# Shaping a minibinder against an archease

Our target is an archease domain-containing protein from Archaea.

Here is its sequence: MKMRYEYLNHTADLKIRAYGKTLEEAFANVAIAGFGFLTDTKKIKKKIEKKISISTNRLESLLYDFLEQLLFMLDTDGFITAEIKDMKITEEKTSEYSSKMNITEDKKNKKFSLQCFALGDNYQNYEVKGNIKSVTYSEMKIEKTKDGLIVEVVLDI

And here is the starting minibinder: PTDEEYHELSELLQRYVRLRARIAASGKGPTPAERRELSSLARRIYRRKEAMGPGFRVEDLEEYTPPFAREPVLAALPEVLRERA

Modelled complex:
Amino acid sequence: MKMRYEYLNHTADLKIRAYGKTLEEAFANVAIAGFGFLTDTKKIKKKIEKKISISTNRLESLLYDFLEQLLFMLDTDGFITAEIKDMKITEEKTSEYSSKMNITEDKKNKKFSLQCFALGDNYQNYEVKGNIKSVTYSEMKIEKTKDGLIVEVVLDI
Amino acid sequence: PTDEEYHELSELLQRYVRLRARIAASGKGPTPAERRELSSLARRIYRRKEAMGPGFRVEDLEEYTPPFAREPVLAALPEVLRERA
């Protein structure tokens, strides 16, 4: 499977299907596809590096927060991402970090963490078309296949 | 208030903050569509906060807001509530 991502038909929003041999690769590819809607990411210089560290209790929330942080940096700091480097996603079971947990630990038996670096530049140096209003949980899918991972997300444009 | 209510309020505020930042960066003020979206978000934020009642705690909103968005979200809430009151 050589294709990193594709844009799927959707009535009003942007639907992305991204691929990867690993979860990290698929997450990175869906992120780059999001910015690929706004501009040609291959032309963005990698002058600035930003560290990302996120934890959630669900994998879907991890994807959501990851993409939202990238959009937040674009809208508040002017930073547009061209590449995701050194991504690591880890899963921890309840027994490993539950020594201080209350009676709700059974409902949250997993913790997902994501760390990476976003490389990019100030968006004002490039022709940026359109905008992404938000990431949505609508039609979000993270699916294991025999060839790797498929990640689908809908972005509100 | 429930976990879901705090999540929704946080998400609405994050959208509001990002839209405000995008408009400010444009240097041209909001378009008619952006003005309508800001008004819609502000009304939804106000109604969600009002529905959460006297049990609402700012500390809980902060906890449900990702660290990268906490400062601007917490700053925006009182501004939205003041303008809609």

Every structure and outcome we discuss is computed rather than measured, from an assessment of the predicted interface.

## The first helix and its scaffold

We begin with H7R, in the binder's first helix. The starting design has no reliable placement on the target, so we can't say what the histidine touches. With this replacement, predicted affinity increases greatly. The binder now settles into position, with R7 forming a salt bridge to target D65 and a hydrogen bond to target Y137. Arginine is longer than histidine and more dependably charged, which probably lets it anchor the helix to that acid. This design becomes the current lead.

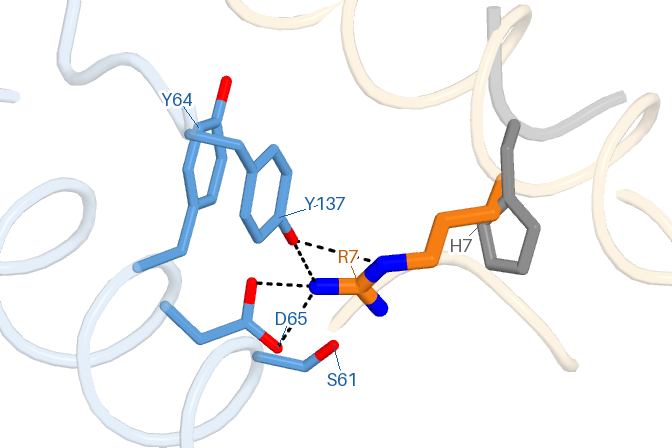
H7R near target D65 and Y137, with the old side chain in gray, the new one in orange and target residues in blue. The close-ups each come from a single predicted structure, whose polar contacts are dashed; only those that persist from model to model count as bonds in the text.

Farther along that helix, consider R22Y. The arginine pairs with target D75, and it both lies against and hydrogen-bonds to target N131. Tyrosine is predicted to weaken binding sharply, and we keep R22. The binder can no longer be placed with confidence, perhaps because a rigid, neutral ring cannot stand in for a flexible, positive side chain beside that aspartate.

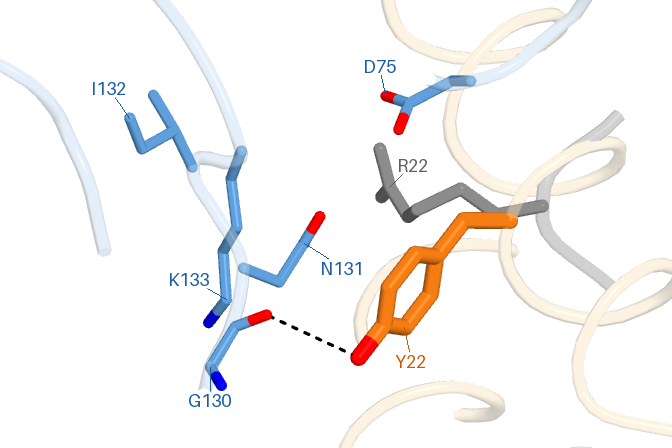
R22Y beside target D75, N131 and I132.

Now take Y64E, in the binder's third helix, where the tyrosine makes no consistent contact with the target. Predicted affinity decreases steeply, so the tyrosine stays. This design also lacks a dependable binding position, and the contacts don't explain why. The ring may support the binder's own fold, or the added negative charge may be unwelcome.

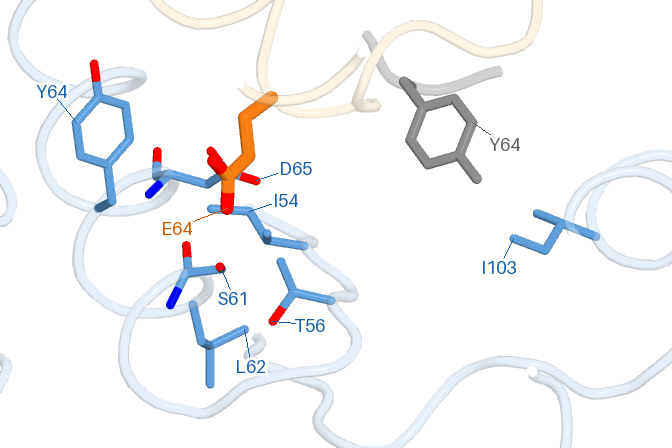
Binder Y64E, laid onto the earlier design's pose, with target S61, Y64 and D65.

Our next design makes two replacements in the first helix, E11Q and A25R. Binder E11 rests against target Y64 and hydrogen-bonds to target Y137, while binder A25 only grazes target Y123. Together they are predicted to strengthen binding, and both enter the current lead.

The binder shifts on the target. Its Q11 still meets target Y64 but lacks the bond to Y137, and its R25 extends over target T76, D77 and G78, hydrogen-bonding to the backbone of D77. The longer reach may help, as may shedding a negative charge near an acidic surface, but we can't divide the credit.

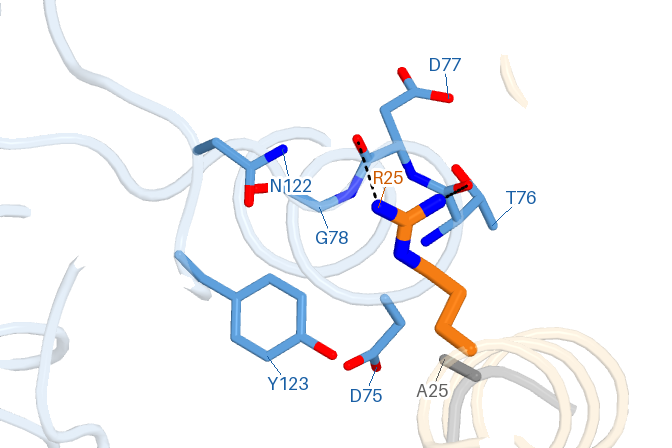
A25R with target T76, D77, G78 and Y123.

What about reversing a charge with R15E? Binder R15 forms a salt bridge with target D156, but it also lies against target K133, another positive residue. Predicted affinity decreases, and R15 remains. The glutamate sits close to the negative charge of target D156. Elsewhere, binder E37 gains a salt bridge to target K133, and binder R25 lets go of target T76. Repulsion from the aspartate is a likely cost.

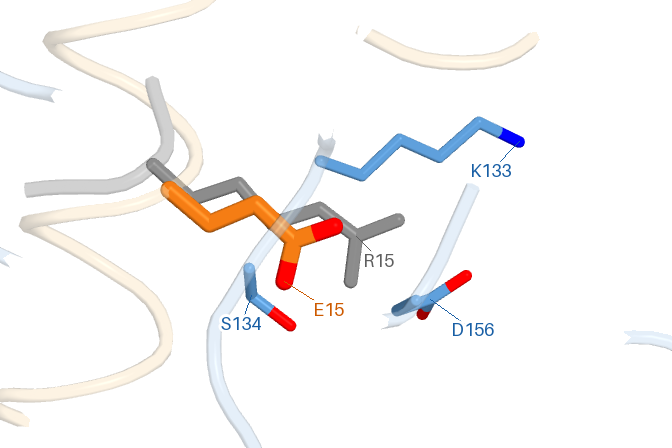
R15E among target K133, S134 and D156.

## The fourth helix and the target's helical face

Let's cross to the binder's fourth helix for F68I. The phenylalanine lies across target E68, Q69 and F72. Isoleucine is predicted to weaken binding, so we leave it behind. It still touches target Q69 and F72 but misses E68, and binder P72 loses its contact with target F72. Being hydrophobic seems insufficient here, since a compact, branched side chain covers less surface than a flat ring.

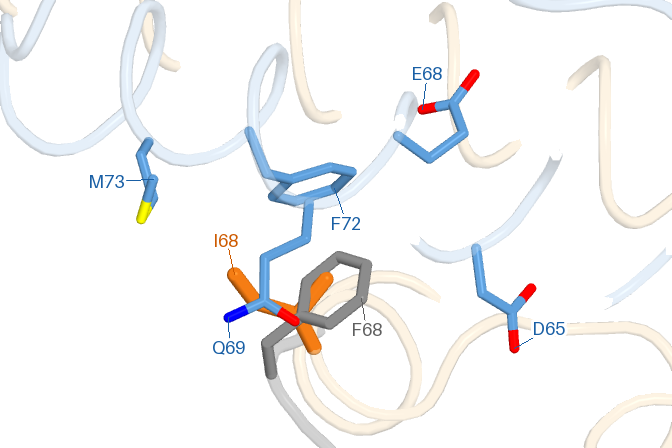
Binder F68I facing target E68, Q69, F72 and M73.

At the same position, F68A trades the ring that spans target E68, Q69 and F72 for a methyl group. The result is a decrease in predicted affinity, and the current lead keeps its phenylalanine. Alanine reaches only target Q69. Binder R25 also rearranges, leaving target T76 for Y123 and the backbone of D75. As with isoleucine, lost coverage of the target helix is the probable cause.

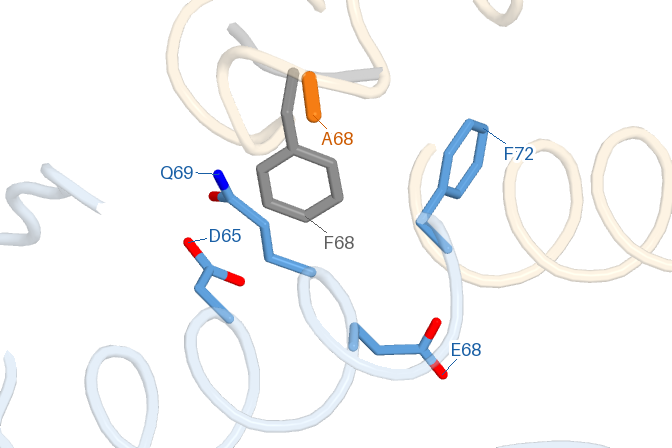
Binder F68A opposite target E68, Q69 and F72.

## The arginines along the first helix

Back on the first helix, we have R18W. This arginine forms salt bridges with target E68 and D75, nestles against L71, F72 and D75, and hydrogen-bonds to the target backbone at I132 and K133. We see a large decrease in predicted affinity, so R18 stays. With tryptophan, no trustworthy arrangement of the complex emerges. Its ring offers plenty of surface, but presumably cannot reproduce arginine's charge and fan of hydrogen-bond donors.

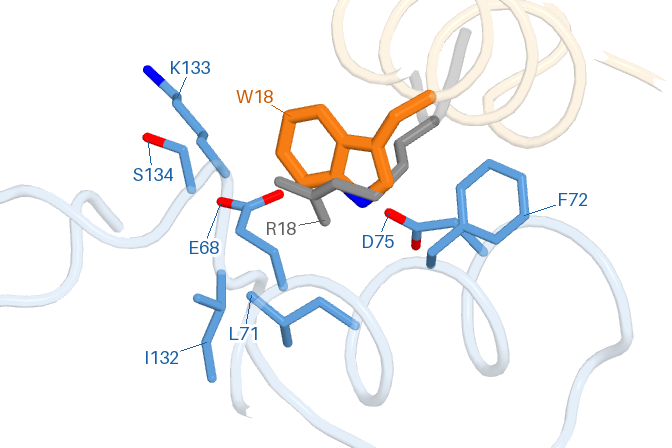
R18W amid target E68, L71, F72, D75, I132 and K133.

With R22H, we revisit the binder arginine that touches and pairs with target D75 and hydrogen-bonds to target N131. Histidine is predicted to weaken binding and is not carried forward. It only brushes those residues, and binder R25 slips off target T76. Shorter and mostly neutral, histidine probably lacks the reach and charge to engage them.

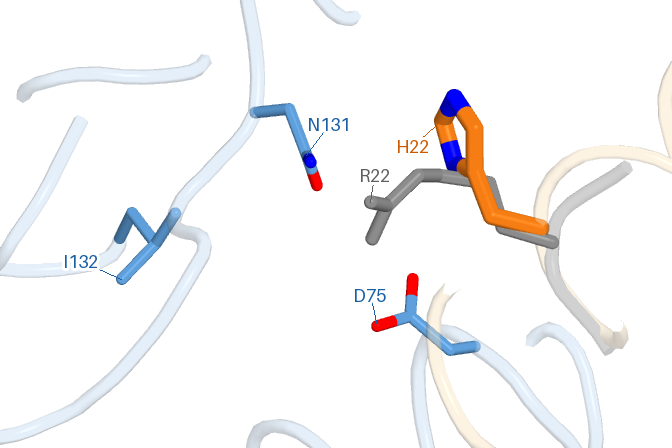
R22H next to target D75, N131 and I132.

Now put histidine at another site, with R15H. Recall that binder R15 pairs with target D156 while leaning on the positive K133. Predicted affinity is essentially unchanged, and the current lead stands. The histidine hydrogen-bonds to target E68 and touches S134. Meanwhile, binder R25 gives up its packing along target T76, D77 and G78 for contact with Y123 and a bond to the backbone of D75.

So the salt bridge at position 15 appears replaceable, perhaps because new contacts compensate. That supports the idea that glutamate's difficulty there is its negative charge.

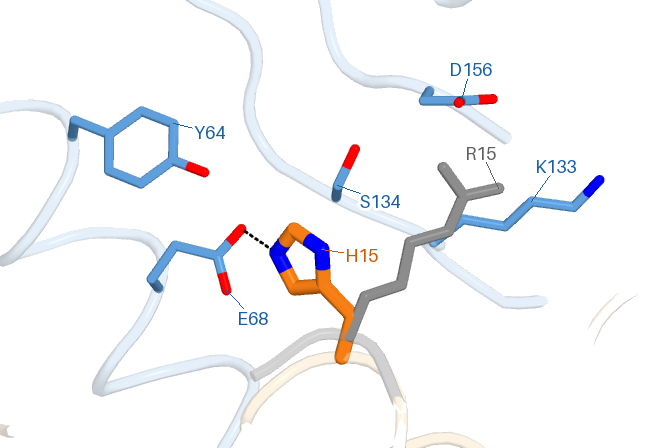
R15H with target E68, K133, S134 and D156.

The next design combines R25K with E37A. Binder R25 lies along target T76, D77 and G78 and bonds to the backbone of D77, while E37, in the binder's second helix, rests on target K133. This pair is predicted to weaken binding substantially, and we keep neither.

The lysine hydrogen-bonds to the backbone of target L74 and touches D75 and Y123, and the alanine has no lasting target contact. Either the changed grip near the target loop or the lost support at K133 could matter. Because the replacements come together, we can't assign the loss to one.

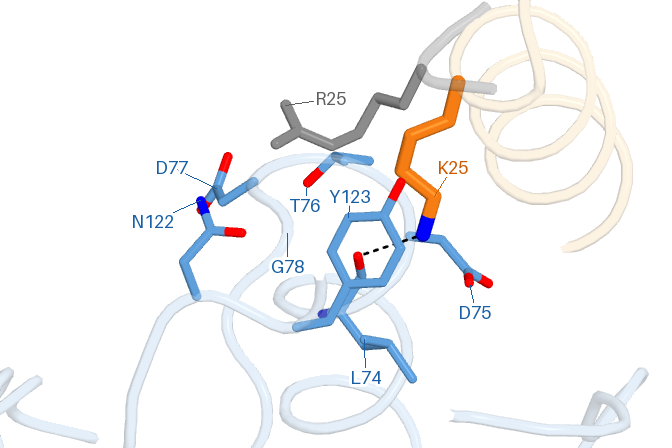
R25K beside target L74, D75, T76, D77, G78 and Y123.

Consider a small polar residue, with R22S. Again we remove the arginine that links target D75 and N131. Predicted affinity decreases, leaving the current lead as it is. Serine still touches target D75, but makes neither the salt bridge nor the hydrogen bond. Tyrosine, histidine and serine differ widely in size and all fall short, which suggests that this site prefers a long, positively charged donor.

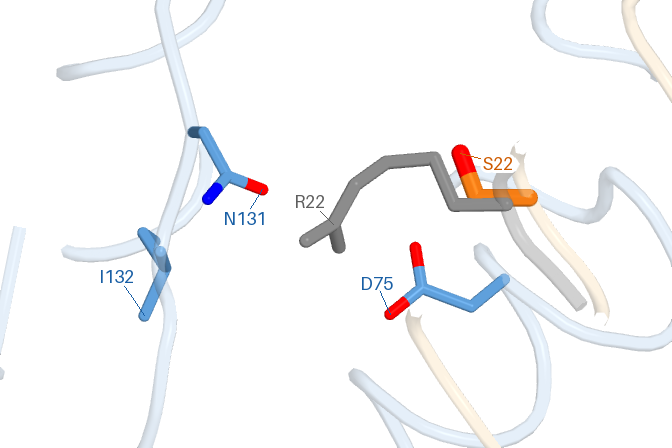
R22S near target D75, N131 and I132.

Then comes R18V. Here the arginine joins target E68 and D75 to the backbone of I132 and K133, while lying against L71 and F72. Valine is predicted to weaken binding severely, and we retain R18. Once more the binder has no reliable position. With both a large and a small hydrophobic residue faring poorly, the likely requirement is arginine's polar network.

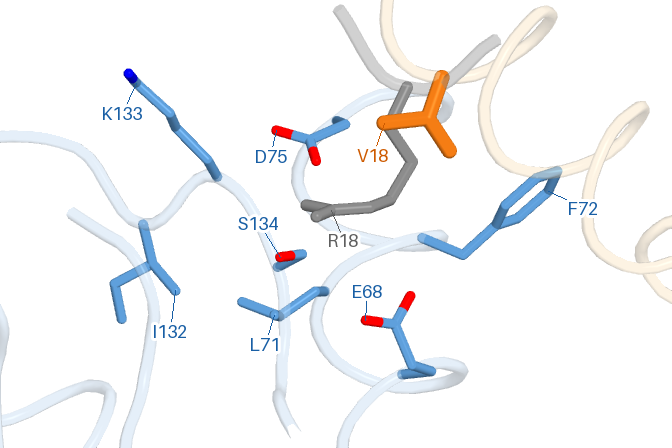
R18V among target E68, L71, F72, D75, I132 and K133.

## Where both binder helices meet the target helix

Let's pair Q11W with F68I. Binder Q11 rests on target Y64, and binder F68 covers target E68, Q69 and F72. Predicted affinity decreases by a wide margin, so neither replacement is adopted.

The tryptophan touches target Y64 and hydrogen-bonds to it and to S134, while the isoleucine meets target Q69, F72 and M73. Binder R25 moves its packing from target T76, D77 and G78 to Y123. F68I alone costs less, so the bulky tryptophan may add strain in this combination. Notice that new hydrogen bonds don't guarantee higher predicted affinity.

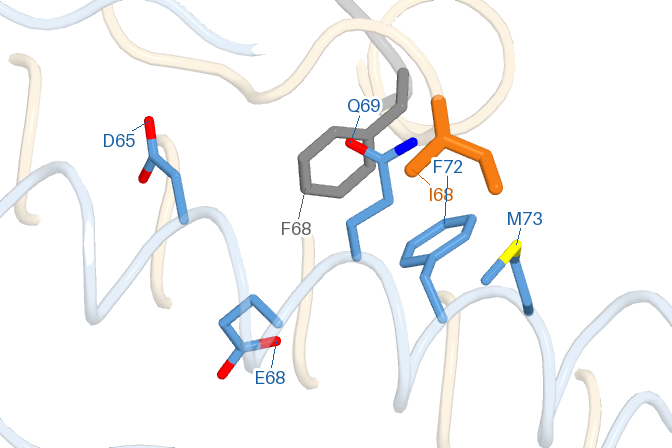
Binder F68I, from the design with Q11W, beside target Q69, F72 and M73.

In the fourth helix, P72K replaces a binder proline that touches target F72. This is predicted to strengthen binding, and K72 joins the current lead. The lysine keeps the contact with target F72 and extends to T76, although binder R25 no longer rests on target D77. No salt bridge appears for the lysine, so the benefit may come from its long hydrocarbon stem. Removing proline could also ease the helical backbone.

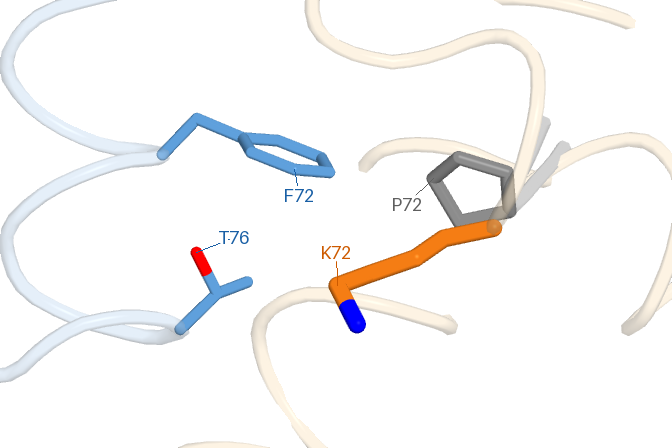
Binder P72K against target F72 and T76.

From there, we take Q11R together with F68Y. The glutamine contacts target Y64, and the phenylalanine spans target E68, Q69 and F72. Predicted affinity holds about steady, and the current lead is unchanged. The arginine only skims target Y64 and Y137. The new tyrosine lies against target Q69 and F72 and hydrogen-bonds to the backbone of Q69. Keeping an aromatic ring may preserve what matters, though the replacements could also offset each other.

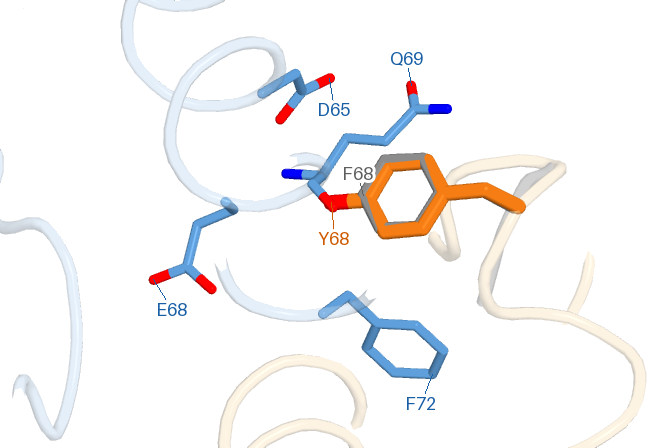
Binder F68Y facing target E68, Q69 and F72.

Now look at Q14R, in the first helix, where the glutamine makes only glancing contact with target F72. Predicted affinity increases, and we carry R14 forward. It lies against target E68 and forms a salt bridge with it. Binder R18 gives up its own bridge to that acid, and binder Q11 loses its packing against target Y64. The likely advantage is that a nearly idle position now engages target E68, while binder R18 still serves target D75.

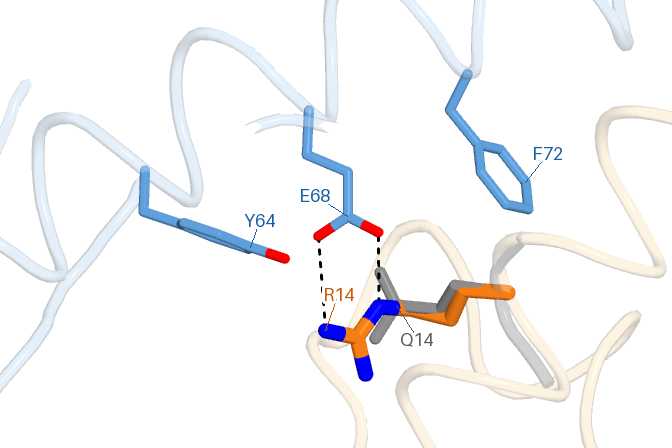
Q14R with target Y64, E68 and F72.

## The interface as a whole

That design is our best overall. It carries H7R, E11Q, Q14R, A25R and P72K, and its predicted affinity is far higher than that of the starting binder.

Here is its sequence: PTDEEYRELSQLLRRYVRLRARIARSGKGPTPAERRELSSLARRIYRRKEAMGPGFRVEDLEEYTPPFAREKVLAALPEVLRERA

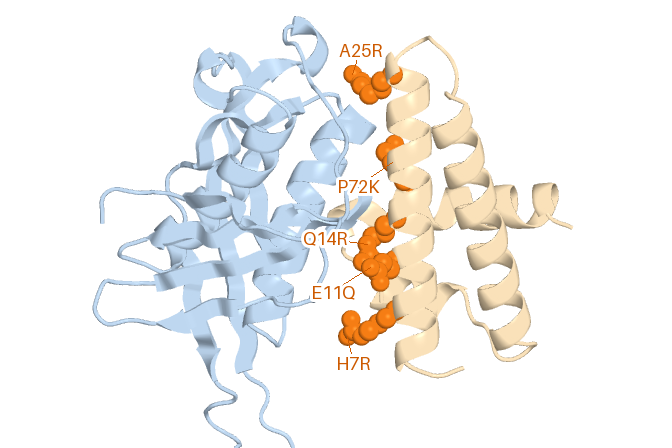
The final complex, with the target in pale blue, the binder in pale orange and side chains that differ from the start as orange spheres.

So what does this target want? The predictions favor arginines along the binder's first helix, facing an acidic target helix and nearby loops. Binder R18 is central, pairing with target D75 and bonding to the backbone of I132 and K133. Around it, binder R14 pairs with target E68, R22 engages target D75 and N131, and R25 bonds to the target backbone at T76 and D77. Arginine at binder position 7 is favored for first establishing a placement, although it isn't among the final contacts.

The predictions also favor nonpolar cover for target F72 and T76, supplied by binder V17, A21, F68, A69 and the stem of K72, with an aromatic ring preferred at position 68. Completing the interface, binder Q11 hydrogen-bonds to target Y64, E37 touches target K133, and R15, where histidine is tolerated, meets target S134.

They argue against hydrophobic replacements at binder position 18, shorter or neutral residues at 22, an acid at 15 and smaller aliphatic side chains at 68. They also disfavor pairing R25K with E37A, or Q11W with F68I. And they favor keeping the binder's own Y64 over glutamate, a reminder that a residue can matter without steadily touching the target.